The starting design is a 116-residue nanobody that sits against the strands, loops and neighboring helices of a PadR family transcriptional regulator from Thermoprotei. It makes contact through all three CDR loops and part of its framework.

Target sequence: MSDTKALERLRKKLTIENLWLYIIKIMMDEAKPLKAYDLKVKLRERFEINPPAVTVYTVIYRMNREGLLVKRVVKEETFYEPTNKGIEAFKQGVLFIEETLAKLKI

Starting nanobody: EVQLVESGGGLVQAGGSLRLSCAASGSISDSLYMGWYRQAPGKQRVVVASISDKGFALYSNSVKGRFTISRDNAKNTVYLQMNSLKPEDTAVYYCWLLSNKDGDYWGQGTQVTVSS

The predicted pose of the binder on its target:
């Protein structure tokens, strides 16, 4: 069974094109700072989202530039944690999705 | 060399509270994160909570709203206030410290047992 192009675009828009939502959720739930590889694994395990590694790094880079997460270096390894700005943006994003879904319900 | 010493574990009834403490001693370069892991019998060690050197705390879903982590940077000590304890919280609780230069340090663990 194939999706229409419109549905396929919606699926991408809600998942891989807004990966930051899922990354913030993972960081909040895992209760410790995480490496990029950990985030890639958790995206697959928790959400069945399996982006290429380069996509995860690109999203993390943009999130850091926007102040949604910070990086810390420990013994040549980079770890990431969310910021208060990132968590607040996540909460607002979830609220927006809930409100949008309510308006679209048949 | 850093040594982590946990205290505050014990036996408690369901619904009760415990407060764990972990003091870090020795030559600590920079402790970016301190926290708590736990290991239930027959299970893998999992994270419970962590707190950054700037006071930013994160919690696993299973303990959110019940546990509170805090740290005193002057004393190099991390605390875990555990309220509304459940039998599922029964585990050995390990103090954890992540140093920017040295990596992970672990305590020896303290037993927490929650009876129904």
């Amino acid at each position: 069974m194939s999706d229409t192009k419109a549905l396929e675009r919606l699926r991408k828009k809600l998942t891989i094109e807004n990966l930051w939502l899922y990354i913030i959720k993972i960081m909040m739930d895992e209760a410790k700072p995480l490496k990029a590889y950990d985030l890639k694994v958790k995206l697959r395990e928790r959400f069945e989202i399996n982006p290429p590694a380069v996509t995860v790094y690109t999203v993390i880079y943009r999130m850091n530039r926007e102040g949604l997460l910070v990086k810390r270096v420990v013994k040549e390894e980079t770890f990431y944690e969310p910021t208060n700005k990132g968590i607040e943006a996540f909460k607002q994003g979830v609220l927006f999705i809930e409100e949008t879904l309510a308006k679209l319900k048949i | 060399e850093v040594q982590l010493v946990e205290s505050g574990g014990g036996l408690v009834q369901a619904g009760g509270s415990l407060r764990l403490s972990c003091a870090a001693s020795g030559s600590i370069s920079d402790s970016l994160y301190m926290g708590w892991y736990r290991q239930a019998p027959g299970k893998q060690r999992v994270v419970v909570a962590s707190i950054s050197d700037k006071g930013f705390a994160l919690y696993s879903n299973s303990v959110k709203g019940r546990f509170t982590i805090s740290r005193d940077n002057a004393k190099n000590t991390v605390y875990l206030q555990m309220n509304s304890l459940k039998p599922e919280d029964t585990a050995v609780y390990y103090c954890w410290l992540l140093s920017n230069k040295d990596g992970d340090y672990w305590g020896q663990g303290t037993q927490v047992t929650v009876s129904s």

Nothing here is measured in a lab: the structures and the effect of every change are computed. Residues are numbered sequentially along each chain, not by an antibody scheme, and all substitutions are in the binder.

In CDR1, Tyr33 lies against target Pro33, Arg72 and Glu81. In CDR2, Ser50 hydrogen-bonds to the backbone of target Ala31, Asp53 forms a salt bridge with target Arg72, and Phe56 and Leu58 both meet target Pro82. In CDR3, Trp96 rests on target Pro33, Leu98 covers target Val74, and Asn100 pairs backbone to backbone with target Lys75. Framework Asn61 and Lys64 hold target Asp29. Each candidate is built on the best design so far, the incumbent, and compared with it.

Problem: What follows from Tyr33→Trp together with Tyr59→His? Besides its packing, Tyr33 hydrogen-bonds to target Glu81, while Tyr59 in CDR2 only grazes target Met28, Asp29 and Ala31.

Solution: Computed binding goes up, and this candidate becomes the incumbent. Trp33 keeps the tyrosine's contacts and adds target Phe79, while His59 stays peripheral. Binder Ser50, Leu58 and Asn61 each lose some contact. The larger indole plausibly covers more surface while still donating a hydrogen bond, but this pair alone cannot assign the credit.

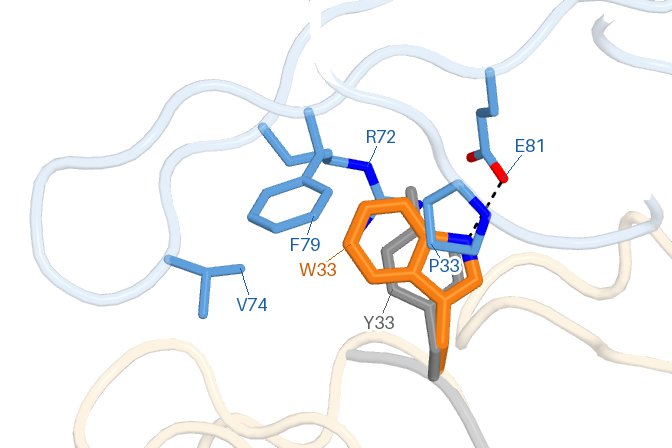
Tyr33→Trp, with the old side chain in gray, the new one in orange, and target Pro33, Arg72, Val74, Phe79 and Glu81 in blue. Throughout, dashed lines are the polar contacts of just the one model drawn; the text follows the consensus of the predictions, so the two can differ.

Problem: In CDR2, Ser52 lightly touches target Arg72 and Glu81, and Asp53 pairs with that arginine. How do Ser52→Val and Asp53→Glu fare together?

Solution: The candidate is predicted to bind far worse and is dropped. It has no reliably modelled position on the target, so new contacts cannot be read. A branched valine may crowd the loop, or the longer glutamate may misplace the charge.

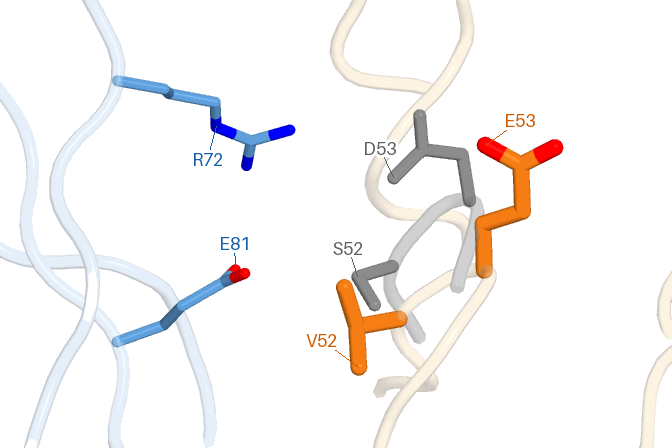
Ser52→Val and Asp53→Glu beside target Arg72 and Glu81.

Problem: What about Ser52→Leu with Gly103→Arg? Ser52 borders target Arg72 and Glu81, and Gly103 in CDR3 skims target Val74 and Lys75.

Solution: Computed binding falls sharply, and the incumbent stays. The complex is too uncertain to interpret. Both substitutions add bulk where there is little, and the arginine could also bring positive charge near target Lys75, so either might be responsible.

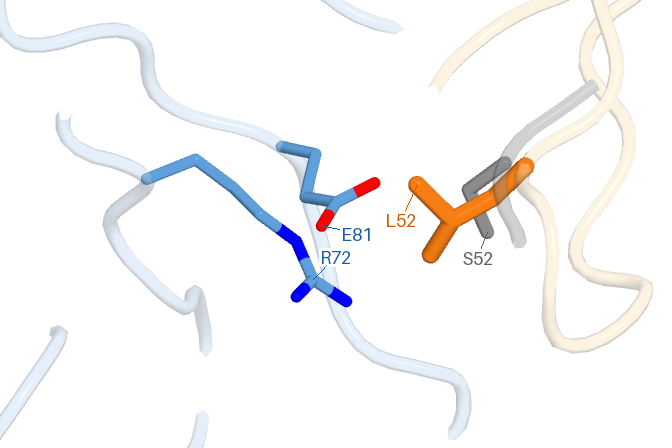
Ser52→Leu with target Arg72 and Glu81.

Problem: Ser99 in CDR3 makes only glancing contact with target Val74. What does Ser99→Arg do?

Solution: It is computed to be unfavorable and is not kept. Arg99 still hardly meets target Val74, although binder Leu32 now settles against that valine. The contacts do not explain the loss.

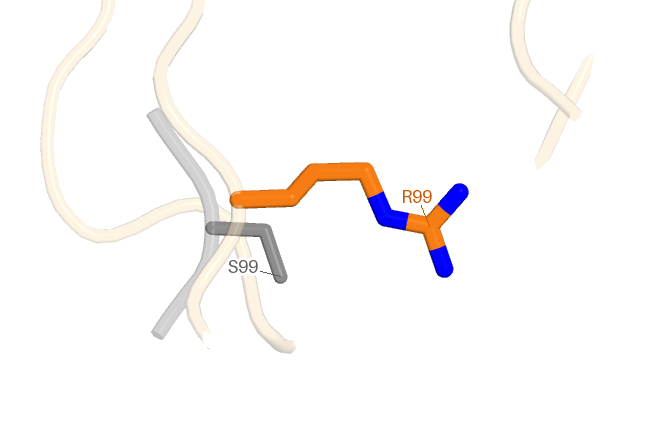
Ser99→Arg, with no target residue close enough to be drawn.

Problem: At the same position on the fringe of target Val74, what does Ser99→Gly do?

Solution: Computed binding is about unchanged, so the incumbent keeps Ser99. Glycine retains the same faint contact, which suggests that the serine hydroxyl contributes little, even though the position does not accept every replacement.

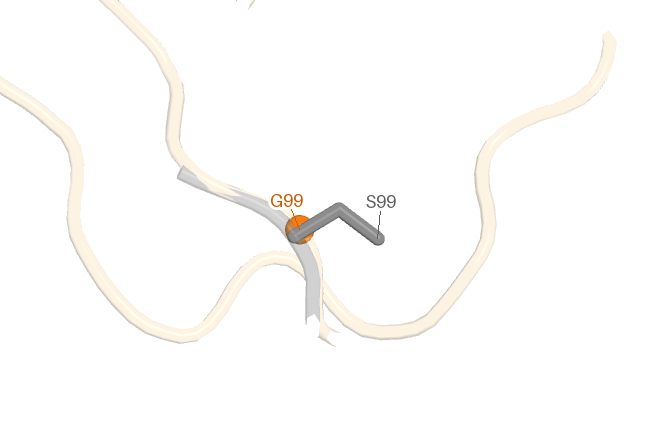
Ser99→Gly, with no target residue near enough to show.

Problem: The side chain of Ser50 hydrogen-bonds to the backbone of target Ala31, and Ser52 lies near target Arg72 and Glu81. What is the effect of Ser50→Gln plus Ser52→Asn?

Solution: The pair is predicted to be severely damaging and is discarded. No dependable binding geometry emerges. Amides can form hydrogen bonds just as serine can, but they reach farther and need more room, so polarity alone is probably not enough at one or both sites.

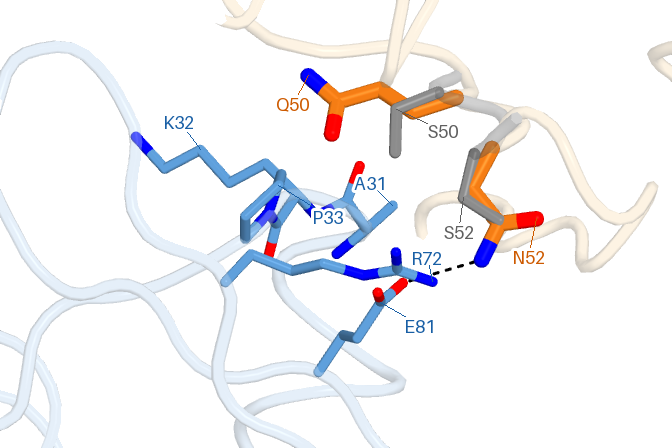
Ser50→Gln and Ser52→Asn among target Ala31, Lys32, Pro33, Arg72 and Glu81.

Problem: How does Ser52→Ile combine with Phe56→Arg? In the incumbent, Ser52 brushes target Arg72 and Glu81, while Phe56 leans on target Thr83 and Asn84.

Solution: Computed binding goes down steeply, and neither substitution is kept. The nanobody cannot be placed with confidence. Crowding at position 52 would fit the earlier candidates, but a long, charged side chain at 56 may carry its own cost.

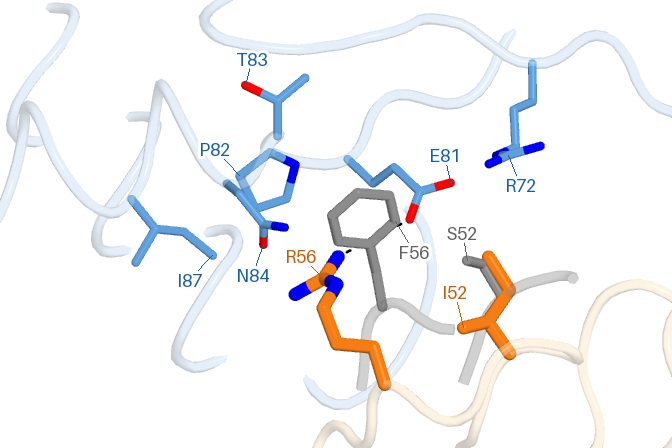
Ser52→Ile and Phe56→Arg with target Arg72, Glu81, Pro82, Thr83, Asn84 and Ile87.

Problem: Asp53 makes its salt bridge with target Arg72, and Lys101 in CDR3 just reaches target Lys75. What comes of Asp53→Tyr with Lys101→Gln?

Solution: This candidate is computed to be strongly unfavorable, leaving the incumbent in place. There is no trustworthy structure to inspect. Tyrosine cannot supply the negative charge that pairs with target Arg72, which makes it the likelier cause, though the glutamine is not tested separately.

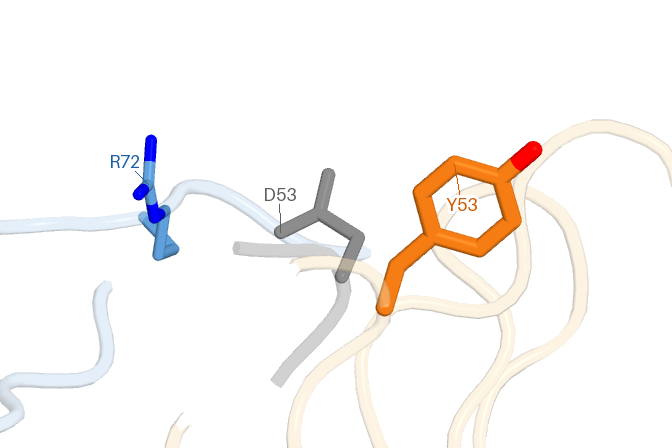
Asp53→Tyr next to target Arg72.

Problem: What happens with Ser52→Gln and His59→Trp? Both old residues make only light contact, Ser52 with target Arg72 and Glu81, and His59 with target Met28 and Ala31.

Solution: Predicted binding is much worse, and the incumbent stands. Again the arrangement of the complex is unresolved. Larger residues at 52, polar or nonpolar, have each accompanied a large loss, which suggests a tight space or a loop shape that depends on serine. Each has come with a second substitution, however, so this remains an inference.

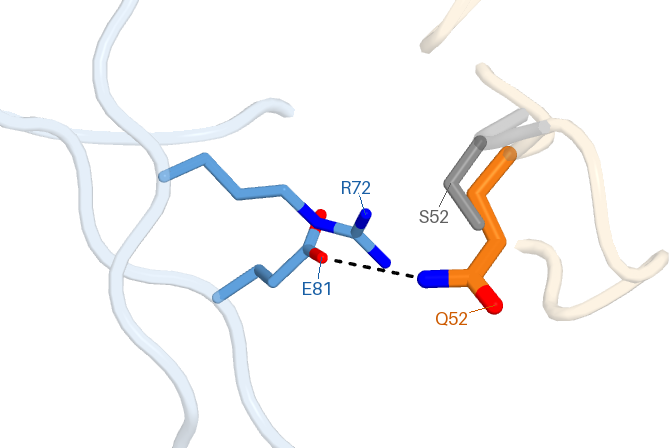
Ser52→Gln near target Arg72 and Glu81.

Problem: Leu32 in CDR1 skirts target Arg72, Val73 and Val74. How does Leu32→Tyr fare?

Solution: It is predicted to be tolerated, with no clear gain, and Leu32 stays. Tyr32 lies against target Arg72, Val74 and Glu81 and hydrogen-bonds to the glutamate, but binder Trp33 loses its packing with target Arg72 and Phe79. The neighboring rings appear to compete for one patch, so the new contacts may simply replace old ones.

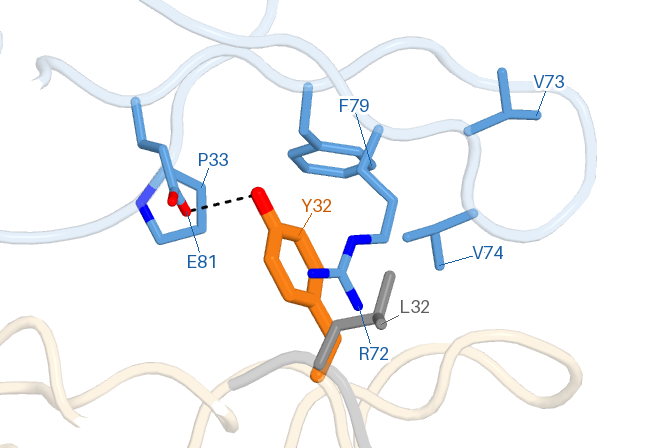
Leu32→Tyr with target Pro33, Arg72, Val73, Val74, Phe79 and Glu81.

Problem: The ring of Phe56 rests on target Thr83 and Asn84. What does Phe56→Val do?

Solution: Computed binding rises greatly, and Val56 joins the incumbent. The valine only brushes target Glu81, Pro82, Asn84 and Ile87. Elsewhere, binder Leu58 gains packing against target Met28, while binder Lys64 comes near the like charge of target Lys25. Removing a bulky ring from a fairly polar spot may let the whole CDR2 face seat better, outweighing that repulsion.

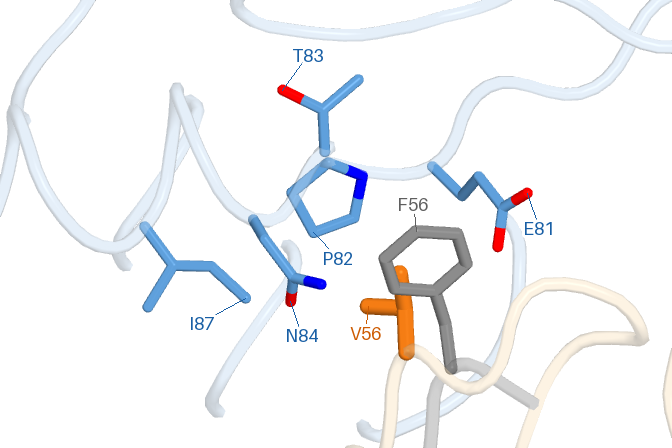
Phe56→Val beside target Glu81, Pro82, Thr83, Asn84 and Ile87.

Problem: Leu98 in CDR3 makes a hydrophobic contact with target Val74. What follows from Leu98→Tyr?

Solution: The substitution is predicted to be highly damaging and is rejected. Tyr98 still meets target Val74, but binder Trp96 comes off target Pro33, and binder Asn100 loses its backbone hydrogen bond to target Lys75. The large ring probably pushes CDR3 out of position.

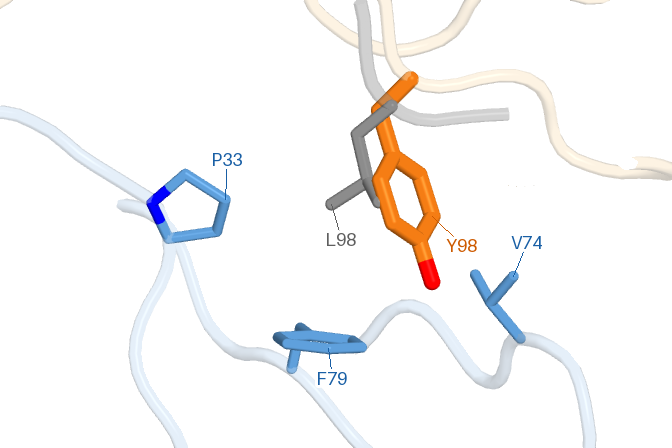
Leu98→Tyr with target Pro33, Val74 and Phe79.

Problem: Gly103 sits at the margin of target Val74 and Lys75. What is the effect of Gly103→Ala?

Solution: Computed binding goes down, so glycine remains. Ala103 keeps only a faint contact with target Lys75, a change too small to explain the result. CDR3 may need the backbone freedom or small size of glycine here.

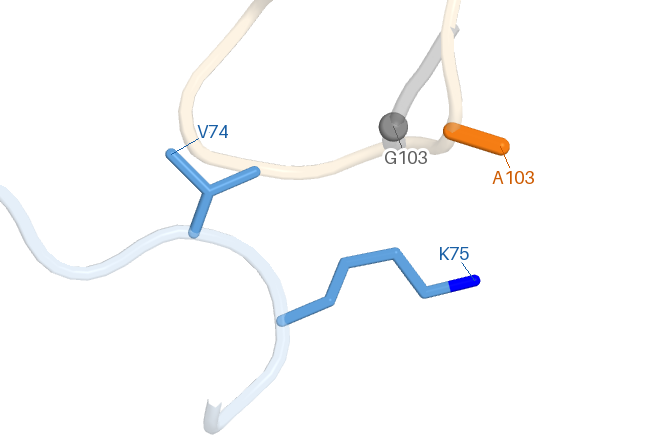
Gly103→Ala near target Val74 and Lys75.

Problem: In the current incumbent, Trp33 contacts target Pro33, Arg72 and Glu81, with a hydrogen bond to the glutamate. What does Trp33→Tyr do on its own?

Solution: The candidate is predicted to bind worse, and Trp33 is retained. Tyr33 has the same partners and also makes the hydrogen bond, so the difference may lie in how fully the ring covers them. Because His59 is unchanged, this comparison isolates a predicted benefit of tryptophan.

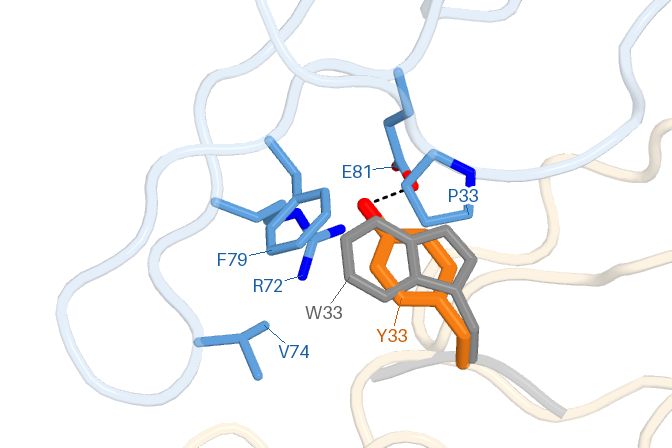
Trp33→Tyr among target Pro33, Arg72, Val74, Phe79 and Glu81.

Problem: With Leu98 still resting on target Val74, how does Leu98→Val fare?

Solution: It is computed to be favorable and gives a new incumbent. Val98 keeps the contact with target Val74, and binder Trp33 now reaches that residue too. A compact hydrophobic side chain seems to let its neighbors close in, which also fits the loss with tyrosine.

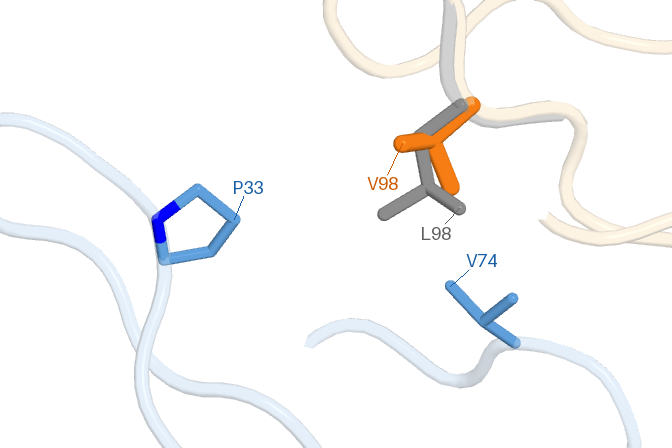
Leu98→Val with target Pro33 and Val74.

Problem: Alongside Val98, Trp33 spans target Pro33, Arg72, Val74, Phe79 and Glu81. What does Trp33→Tyr do in this setting?

Solution: Computed binding drops, and the incumbent holds. Tyr33 preserves the hydrogen bond to target Glu81 but gives up packing with target Val74 and Phe79, and binder Trp96 loses its hold on target Pro33. The broader indole appears to tie this patch together.

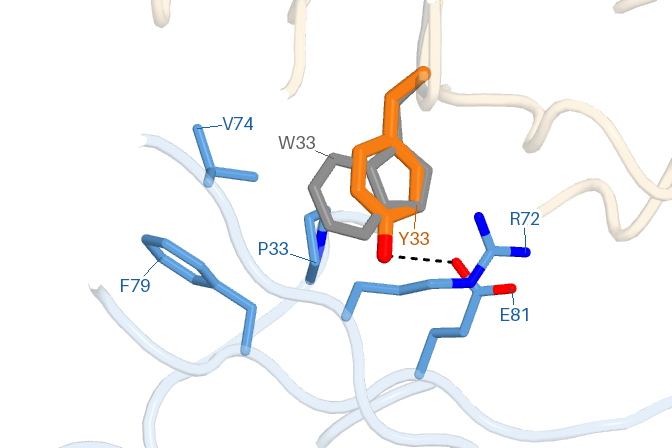
Trp33→Tyr shown with target Pro33, Arg72, Val74, Phe79 and Glu81.

Problem: Leu32 lightly touches target Arg72, Val73 and Val74, as Val56 does target Pro82, Asn84 and Ile87. What comes of Leu32→Tyr with Val56→Phe?

Solution: The pair is computed to be very unfavorable and is not adopted. Tyr32 presses against target Arg72 and Val74, and Phe56 against target Pro82, Thr83, Asn84 and Ile87. Yet binder Leu58 loses its packing with target Met28, and binder Lys64 its salt bridge with target Asp29. The earlier single substitutions point to Phe56 as the likelier cause, gaining local contact at the expense of the overall fit.

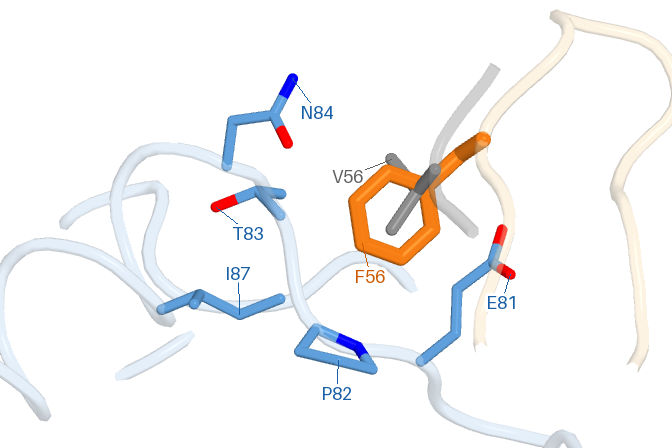
Val56→Phe beside target Glu81, Pro82, Thr83, Asn84 and Ile87.

The best design overall carries Tyr33→Trp, Phe56→Val, Tyr59→His and Leu98→Val. It is predicted to bind far better than the start, with a confidently modelled interface.

Final nanobody: EVQLVESGGGLVQAGGSLRLSCAASGSISDSLWMGWYRQAPGKQRVVVASISDKGVALHSNSVKGRFTISRDNAKNTVYLQMNSLKPEDTAVYYCWLVSNKDGDYWGQGTQVTVSS

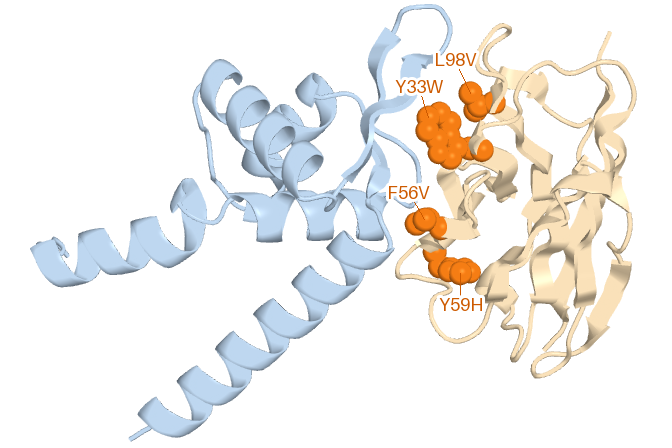
The whole final complex, with the target in pale blue, the binder in pale orange and the side chains that differ from the start as orange spheres.

Against this target, the predictions favor a broad aromatic hydrogen-bond donor at binder position 33, where tryptophan covers target Pro33, Arg72, Val74 and Phe79 and bonds to target Glu81. They favor compact valines at 56 and 98, which appear to let the surrounding residues seat well. The modelled interface also rests on hydrophobic packing by binder Val47, Leu58 and Trp96, on salt bridges from Asp53 to target Arg72 and from Lys64 to target Asp29, and on hydrogen bonds from binder Ser50, Asn61 and Asn100. His59 is carried along with no separate evidence of benefit.

The predictions disfavor phenylalanine at binder position 56, tyrosine at 98, arginine at 99 and replacing Gly103. They also suggest keeping Ser50 and Ser52 small and Asp53 short and acidic, although that evidence comes only from paired substitutions. Throughout, they favor side chains that preserve their neighbors' contacts over those that merely add their own.